Binder edits against ribosomal protein bL17

A lone aspartate sits in a loop among the basic and hydrophobic side chains of this site on large ribosomal subunit protein bL17, from the Terrabacteria group. The binder is a 79-residue minibinder. All structures and binding effects described here are predicted by computation, and none is measured.

Target sequence: MRKLGRPSGHRKMMLKNLTTDLLKYGRIETTEARAREVRRVTEKIITLAKKDDLASRRLVLKQVLDETTVKNLFENIAPKYKDRNGGYVRIIKSAPRRGDATPTAIVELV

Starting binder sequence: MSEELKKQVEKLEKLVNEYLKNGKPGVVKLKSKSGKEYDVKASDVMAQLMDDDVFDFDDIEDAFEFAMEEVIAKLEAQQ

Folding the sequences together gives this model.
């Protein structure tokens, strides 16, 4: 079984929201731990969207909550990466600020 | 994944997309772990994929394999 661990319902919805926002705005700010998860999921979504078939579209709609964002993903975002295999999302770690204990990062589409 | 299973996954992916495009029923004959053979419908696999968390898998082919096995398990449970 090649299935990864199962996140809770709250964590799963958080990932859907963050993933949708990343694809919608091209850039988000979140914690480092969340940034790594969002990158992993978003890269899978972009890879699937490059196939651009009906099954792929249905599966992406489960993860990307905004239909306009899904349309833009298939029409504009995925074609941009047609000649690249992976590496669609970068993480830029934020410098610590005024004793902020929680590490943050910028996540953006390459 | 064995080469034979890989070919069956690819065949099923094609049939799923034909089903979604034009409603064409598609079936792949698959053996369970017990060796018993089942006709697995493309429509049932797509329905199972919609129930699964496909982005929990390493890649989409693994999600298809898991969905195929779940459909077979449901067919075995129908005695």
């Amino acid at each position: 079984m090649r299935k990864l661990g199962r996140p809770s319902g709250h964590r799963k919805m958080m990932l859907k929201n963050l993933t949708t926002d990343l694809l919608k705005y091209g850039r988000i700010e979140t914690t480092e731990a969340r940034a790594r998860e969002v990158r992993r999921v978003t890269e899978k979504i972009i890879t699937l969207a490059k196939k651009d078939d009906l099954a792929s579209r249905r599966l992406v709609l489960k993860q990307v909550l905004d239909e306009t964002t899904v349309k833009n993903l298939f029409e504009n975002i995925a074609p941009k990466y047609k000649d690249r295999n992976g590496g669609y999302v970068r993480i830029i770690k934020s410098a610590p600020r005024r004793g902020d204990a929680t590490p943050t990062a910028i996540v953006e589409l390459v | 994944m064995s080469e034979e299973l890989k070919k069956q996954v690819e065949k099923l992916e094609k049939l799923v997309n034909e089903y979604l495009k034009n409603g064409k029923p598609g079936v792949v004959k698959l053996k369970s772990k017990s060796g018993k053979e089942y006709d697995v419908k493309a429509s049932d696999v797509m329905a199972q994929l919609m129930d699964d968390d496909v982005f929990d898998f390493d890649d989409i082919e693994d999600a298809f394999e898991f969905a195929m096995e779940e459909v077979i398990a449901k067919l075995e449970a129908q005695q």

In the starting model, binder helix 1 lies by that aspartate, target D53, while helix 2 meets target R58, L59 and K62. The binder loop leading to helix 3 reaches target K44 and L48. Each candidate is compared with the baseline, meaning the best design so far.

1. What does F55L do in the binder loop? Result: Predicted affinity is lower. Binder F55 rests against target K44, I45, L48, L59 and Q63, and its backbone hydrogen-bonds to K44. With leucine, the binder has no reliably predicted placement. The smaller side chain probably fills this largely hydrophobic patch less well than the ring.

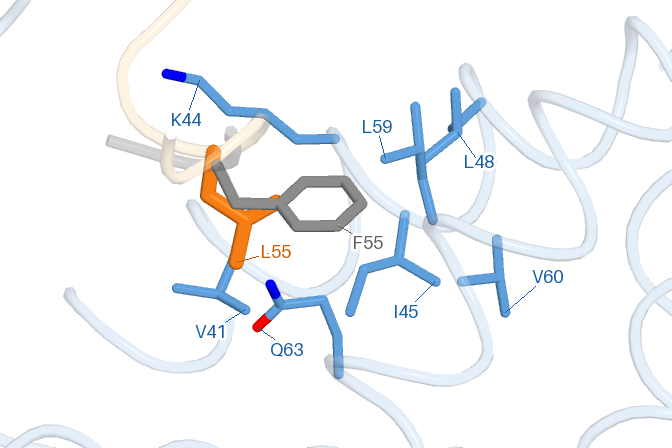
Binder F55L, with the old side chain in gray, the new in orange, and target residues including K44, I45, L48 and L59 in blue. Only one of the repeated predictions is pictured each time, with dashes for its possible hydrogen bonds; a bond that most other predictions lack is treated as absent in the text.

2. How does D62Y fare in binder helix 3? Result: It underperforms in silico. Binder D62 has no consistent contact with the target, and the tyrosine version cannot be positioned with confidence, so the contacts do not explain the loss.

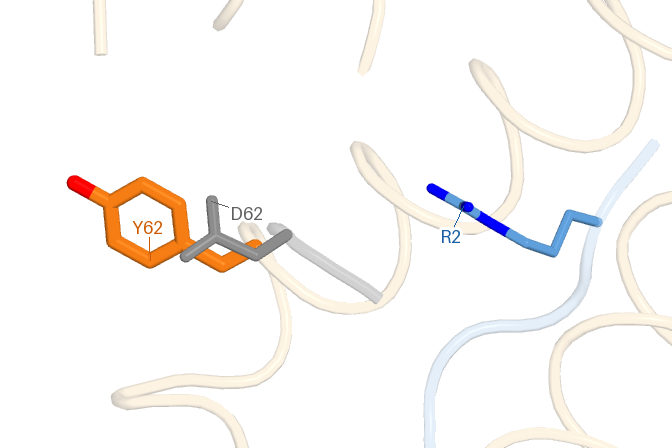
Binder D62Y, shown with target R2.

3. What follows from F66W, further along binder helix 3? Result: The candidate is expected to be a weaker binder. Binder F66 lies against target M1, whereas tryptophan leaves the modelled complex uncertain. The larger ring may not fit the same space.

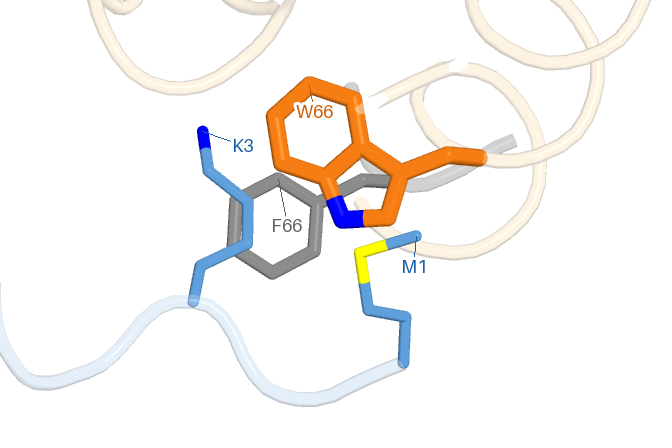
Binder F66W, shown with target M1 and K3.

4. How does L20Q affect binder helix 1? Result: It comes out far behind in the prediction. Binder L20 nestles against target L54, A55 and R58, and no dependable arrangement emerges with glutamine. A polar amide is probably a poor partner for the nonpolar surface of target L54 and A55.

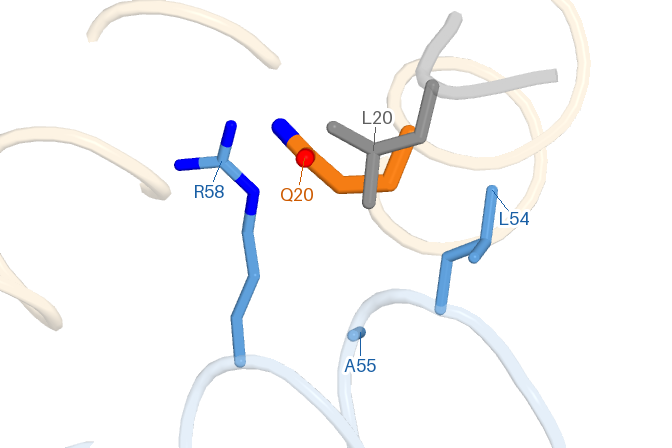
Binder L20Q, shown with target L54, A55 and R58.

5. What happens with D53W in the binder loop? Result: Predicted affinity is much lower. The binder's own D53 touches target K12 and forms a salt bridge with it. Tryptophan cannot pair with that positive charge, and its contacts are unresolved. Lost charge, added bulk or both could be responsible.

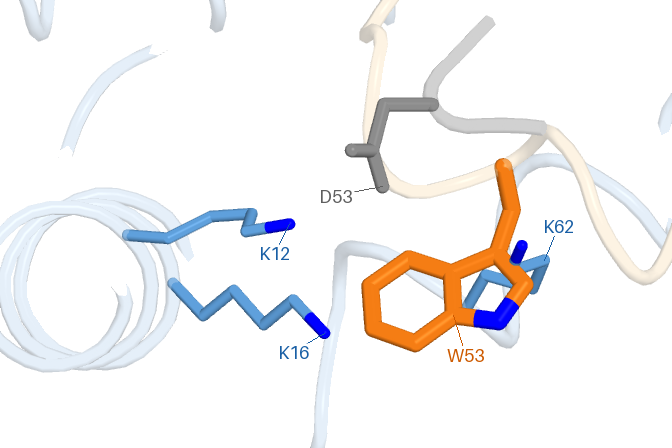
Binder D53W laid onto the earlier design's pose, with target K12, K16 and K62.

6. What is the effect of D56L in the same loop? Result: The candidate underperforms in silico. Binder D56 only grazes target L4, G5, P7 and K44, and leucine yields no trustworthy binding geometry. Such light contacts offer little explanation.

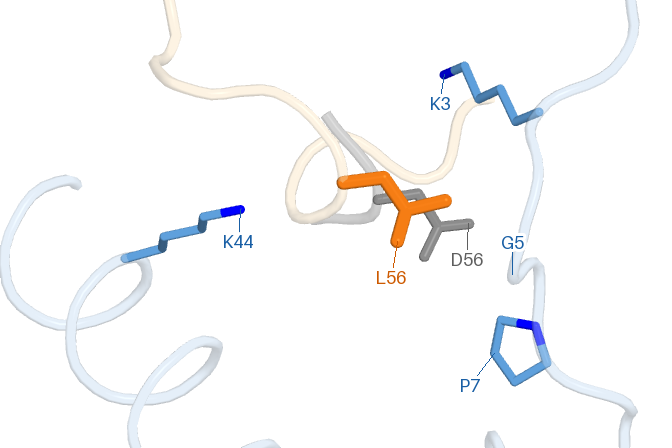
Binder D56L, shown with target K3, G5, P7 and K44.

7. How does an aromatic ring at that position, D56F, compare? Result: It comes out behind the baseline in the prediction. The aspartate's glancing contacts again give way to an uncertain complex. Since both hydrophobic replacements lose ground, the binder loop may prefer a small polar or acidic residue here.

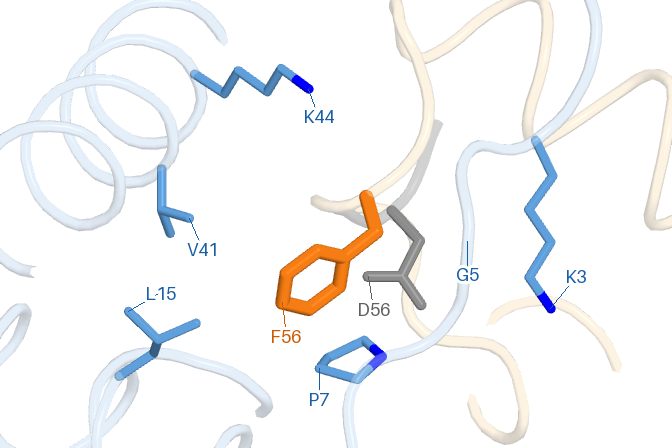
Binder D56F, shown with target residues including P7, L15, V41 and K44.

8. What does L20V do in binder helix 1? Result: This is expected to be a much weaker binder. Leucine reaches target L54, A55 and R58, while the valine version has no clear placement. Valine is nonpolar but shorter and less suited to a helix. Together with L20Q, this suggests that both the shape and the hydrophobicity of leucine matter.

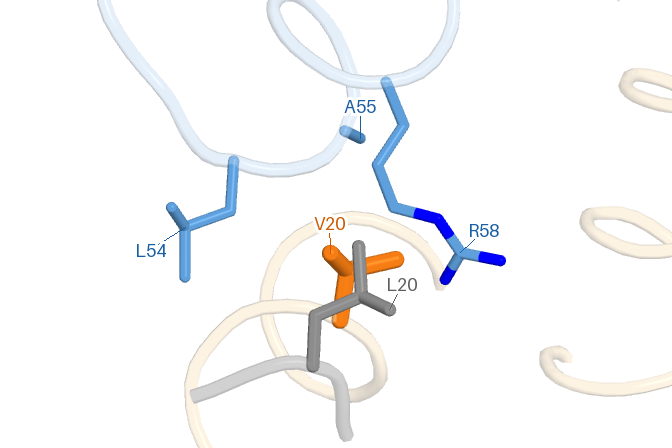
Binder L20V, shown with target L54, A55 and R58.

9. What comes of D59G, just before binder helix 3? Result: It outperforms the baseline in silico and is carried forward. Binder D59 has no lasting target contact, while glycine brushes target T47 and L48, and the binder shifts on the target. Binder L49 now meets target L59, and binder I60 meets target K51 and A55. In exchange, binder M46 leaves target R58, binder V54 leaves target L59, and binder D53 loses its salt bridge to target K12. Glycine allows backbone angles that other residues resist, so the gain plausibly comes from letting the loop settle differently.

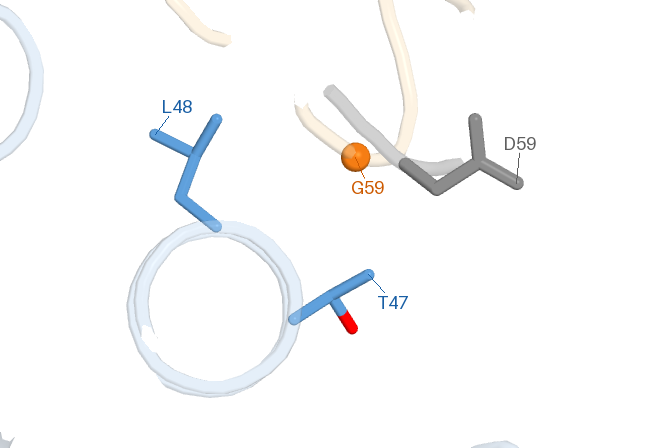
Binder D59G, with the earlier binder laid onto this candidate's pose, and target T47 and L48.

10. How does N17I fare in binder helix 1? Result: Predicted affinity is far lower. Binder N17 sits against target D53 and hydrogen-bonds to it, as well as to the backbone of target L54 and A55. An isoleucine side chain can make none of these bonds, which probably explains why the model finds no convincing fit.

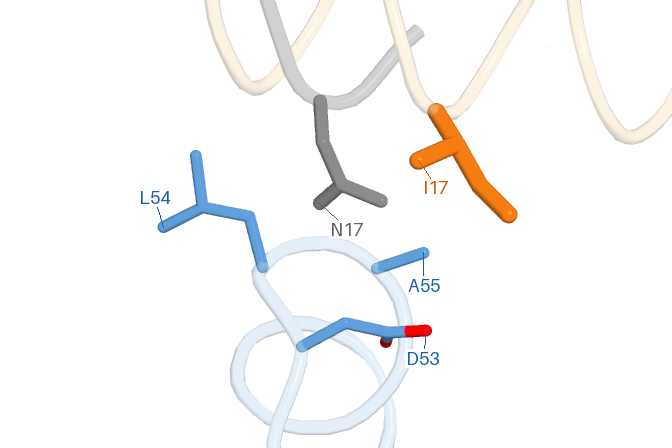
Binder N17I, shown with target D53, L54 and A55.

11. What does adding a hydroxyl, F57Y, do in the binder loop? Result: The candidate comes out ahead in the prediction and becomes the baseline. Binder F57 lies against target L48 and L59. Tyrosine keeps the L48 contact, gives up L59 and makes a backbone hydrogen bond to target K44, while binder F55 stops touching that lysine. The new bond does not use the hydroxyl, so the more polar ring may help indirectly by adjusting how the loop sits.

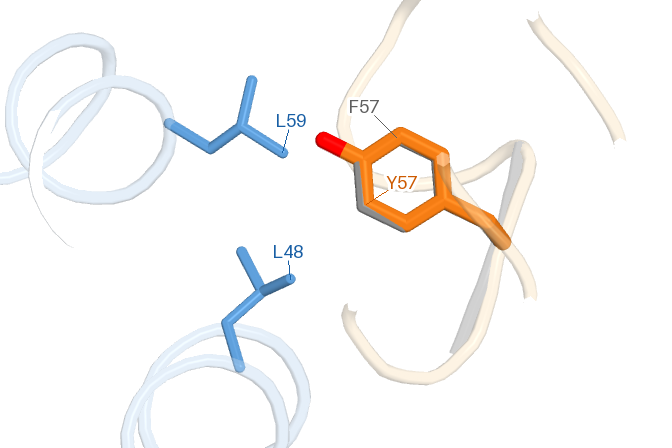
Binder F57Y, shown with target L48 and L59.

12. What does F55L do on the present baseline? Result: Predicted affinity is higher, and the edit is kept. Binder F55 by now contacts target R40 and V41, away from the patch it fills in the starting design, and leucine touches the same residues. The contacts alone do not explain the gain, though leucine may suit this surface better. The contrast with candidate 1 shows that an edit's predicted effect can reverse once its surroundings change.

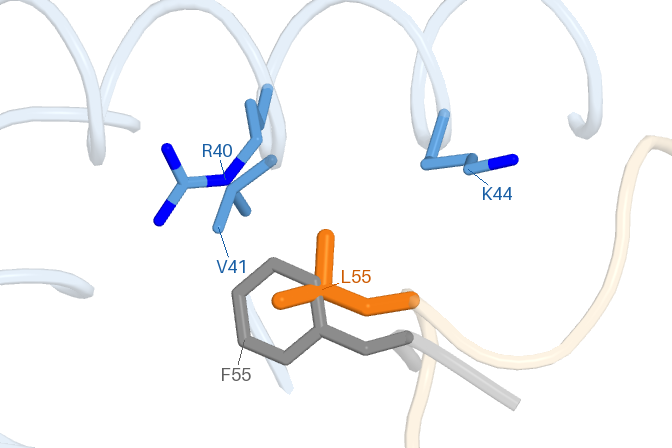
Binder F55L, shown with target R40, V41 and K44.

13. What happens with D58Y in the binder loop? Result: It underperforms by a wide margin in silico. Binder D58 forms a salt bridge with target K44, and with neutral tyrosine the binder's position is in doubt. The charge pair probably helps hold the loop against this basic helix.

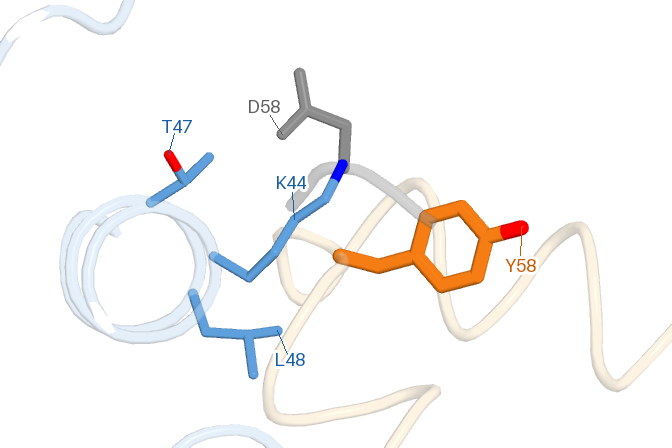
Binder D58Y laid onto the earlier design's pose, with target K44, T47 and L48.

14. How does V54W affect the same loop? Result: The candidate is expected to be a far weaker binder. Binder V54 touches target Q63, whereas tryptophan spreads over target K44, I45, L48, L59 and Q63 and hydrogen-bonds to the L59 backbone. Binder L20 gains target R58, binder I60 gains target L59, and the salt bridge from binder D53 to target K12 returns. However, binder L49, L55 and Y57 lose target L59, R40 and L48, respectively. The large ring seems to win its contacts by displacing more useful ones.

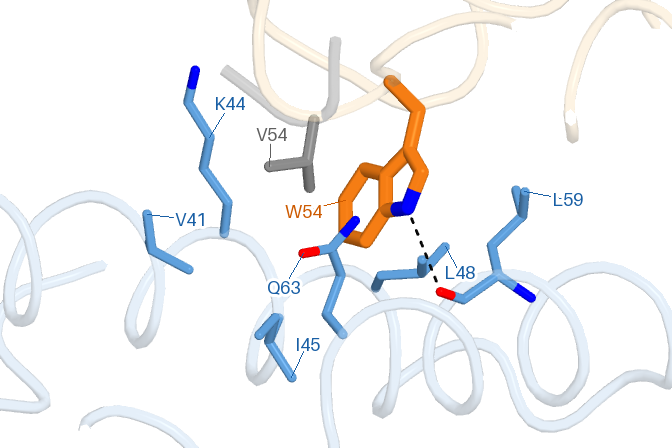
Binder V54W, shown with target residues including K44, I45, L48, L59 and Q63.

15. What follows from N17W in binder helix 1? Result: It comes out far behind in the prediction. The asparagine's hydrogen bonds to target D53 and the backbone of L54 and A55 have no reliably modelled replacement. As with N17I, the likely cause is the loss of a compact amide that can both donate and accept hydrogen bonds.

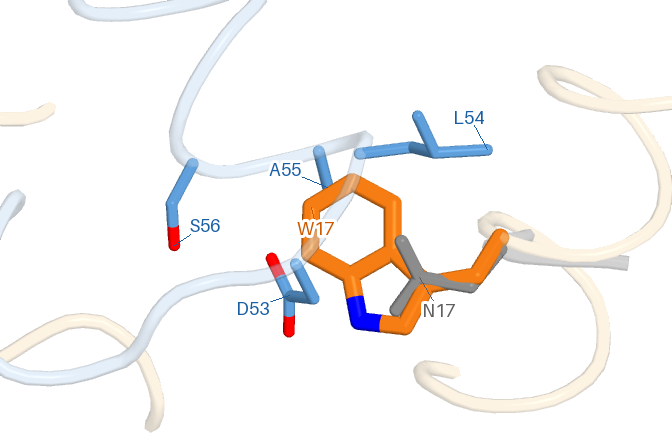
Binder N17W laid onto the earlier design's pose, with target D53, L54, A55 and S56.

16. What is the effect of A63V in binder helix 3? Result: Predicted affinity is much lower. Binder A63 only skims target L59, while valine presses against it. Binder L55 trades target R40 for Q63, binder L49 loses target L59, and binder Y57 loses target L48. These losses match those of V54W, suggesting that extra bulk near target L59 pushes neighboring side chains out of place.

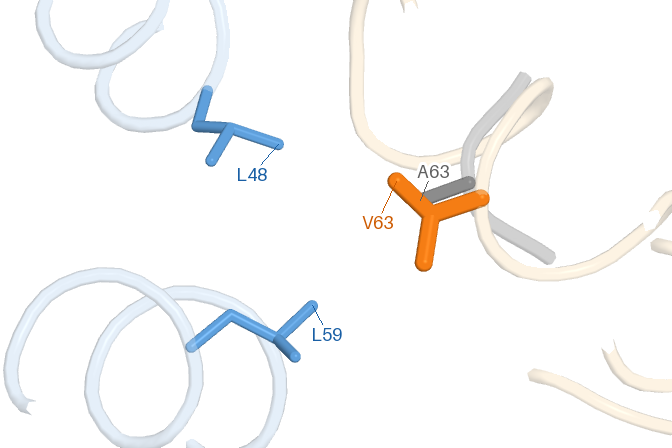
Binder A63V, shown with target L48 and L59.

The best design overall is candidate 12, which carries D59G, F57Y and F55L. It is expected to be a much stronger binder than the starting design, and its interface is predicted with confidence.

Final binder sequence: MSEELKKQVEKLEKLVNEYLKNGKPGVVKLKSKSGKEYDVKASDVMAQLMDDDVLDYDGIEDAFEFAMEEVIAKLEAQQ

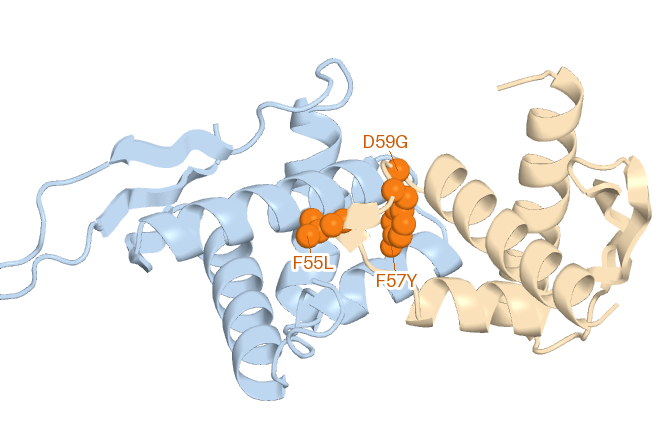
The whole final complex, with the target in pale blue, the binder in pale orange and the side chains that differ from the start as orange spheres.

Against this target, the predictions favor a hydrophobic center bordered by well-placed polar groups. On binder helix 1, they favor asparagine at 17 for hydrogen bonds around target D53, and leucine at 20 against target L54 and A55. In the final model, binder L49, I60 and F64 cover the nonpolar surface of target L48, A55 and L59, binder M46 and M50 meet target R58, and binder E13 and E61 pair with target K51, although no edit tests these positions.

In the binder loop, the predictions favor glycine at 59, tyrosine at 57 against target L48, and an acidic side chain at 58 facing target K44. Position 55 depends on its setting: phenylalanine is preferred when it faces target L48 and L59, and leucine when it faces target R40 and V41. The predictions argue against replacing binder N17 or L20, swapping the binder aspartates at 53, 56, 58 or 62 for large hydrophobic or aromatic residues, and enlarging binder V54, A63 or F66, even where a larger side chain makes more contact of its own.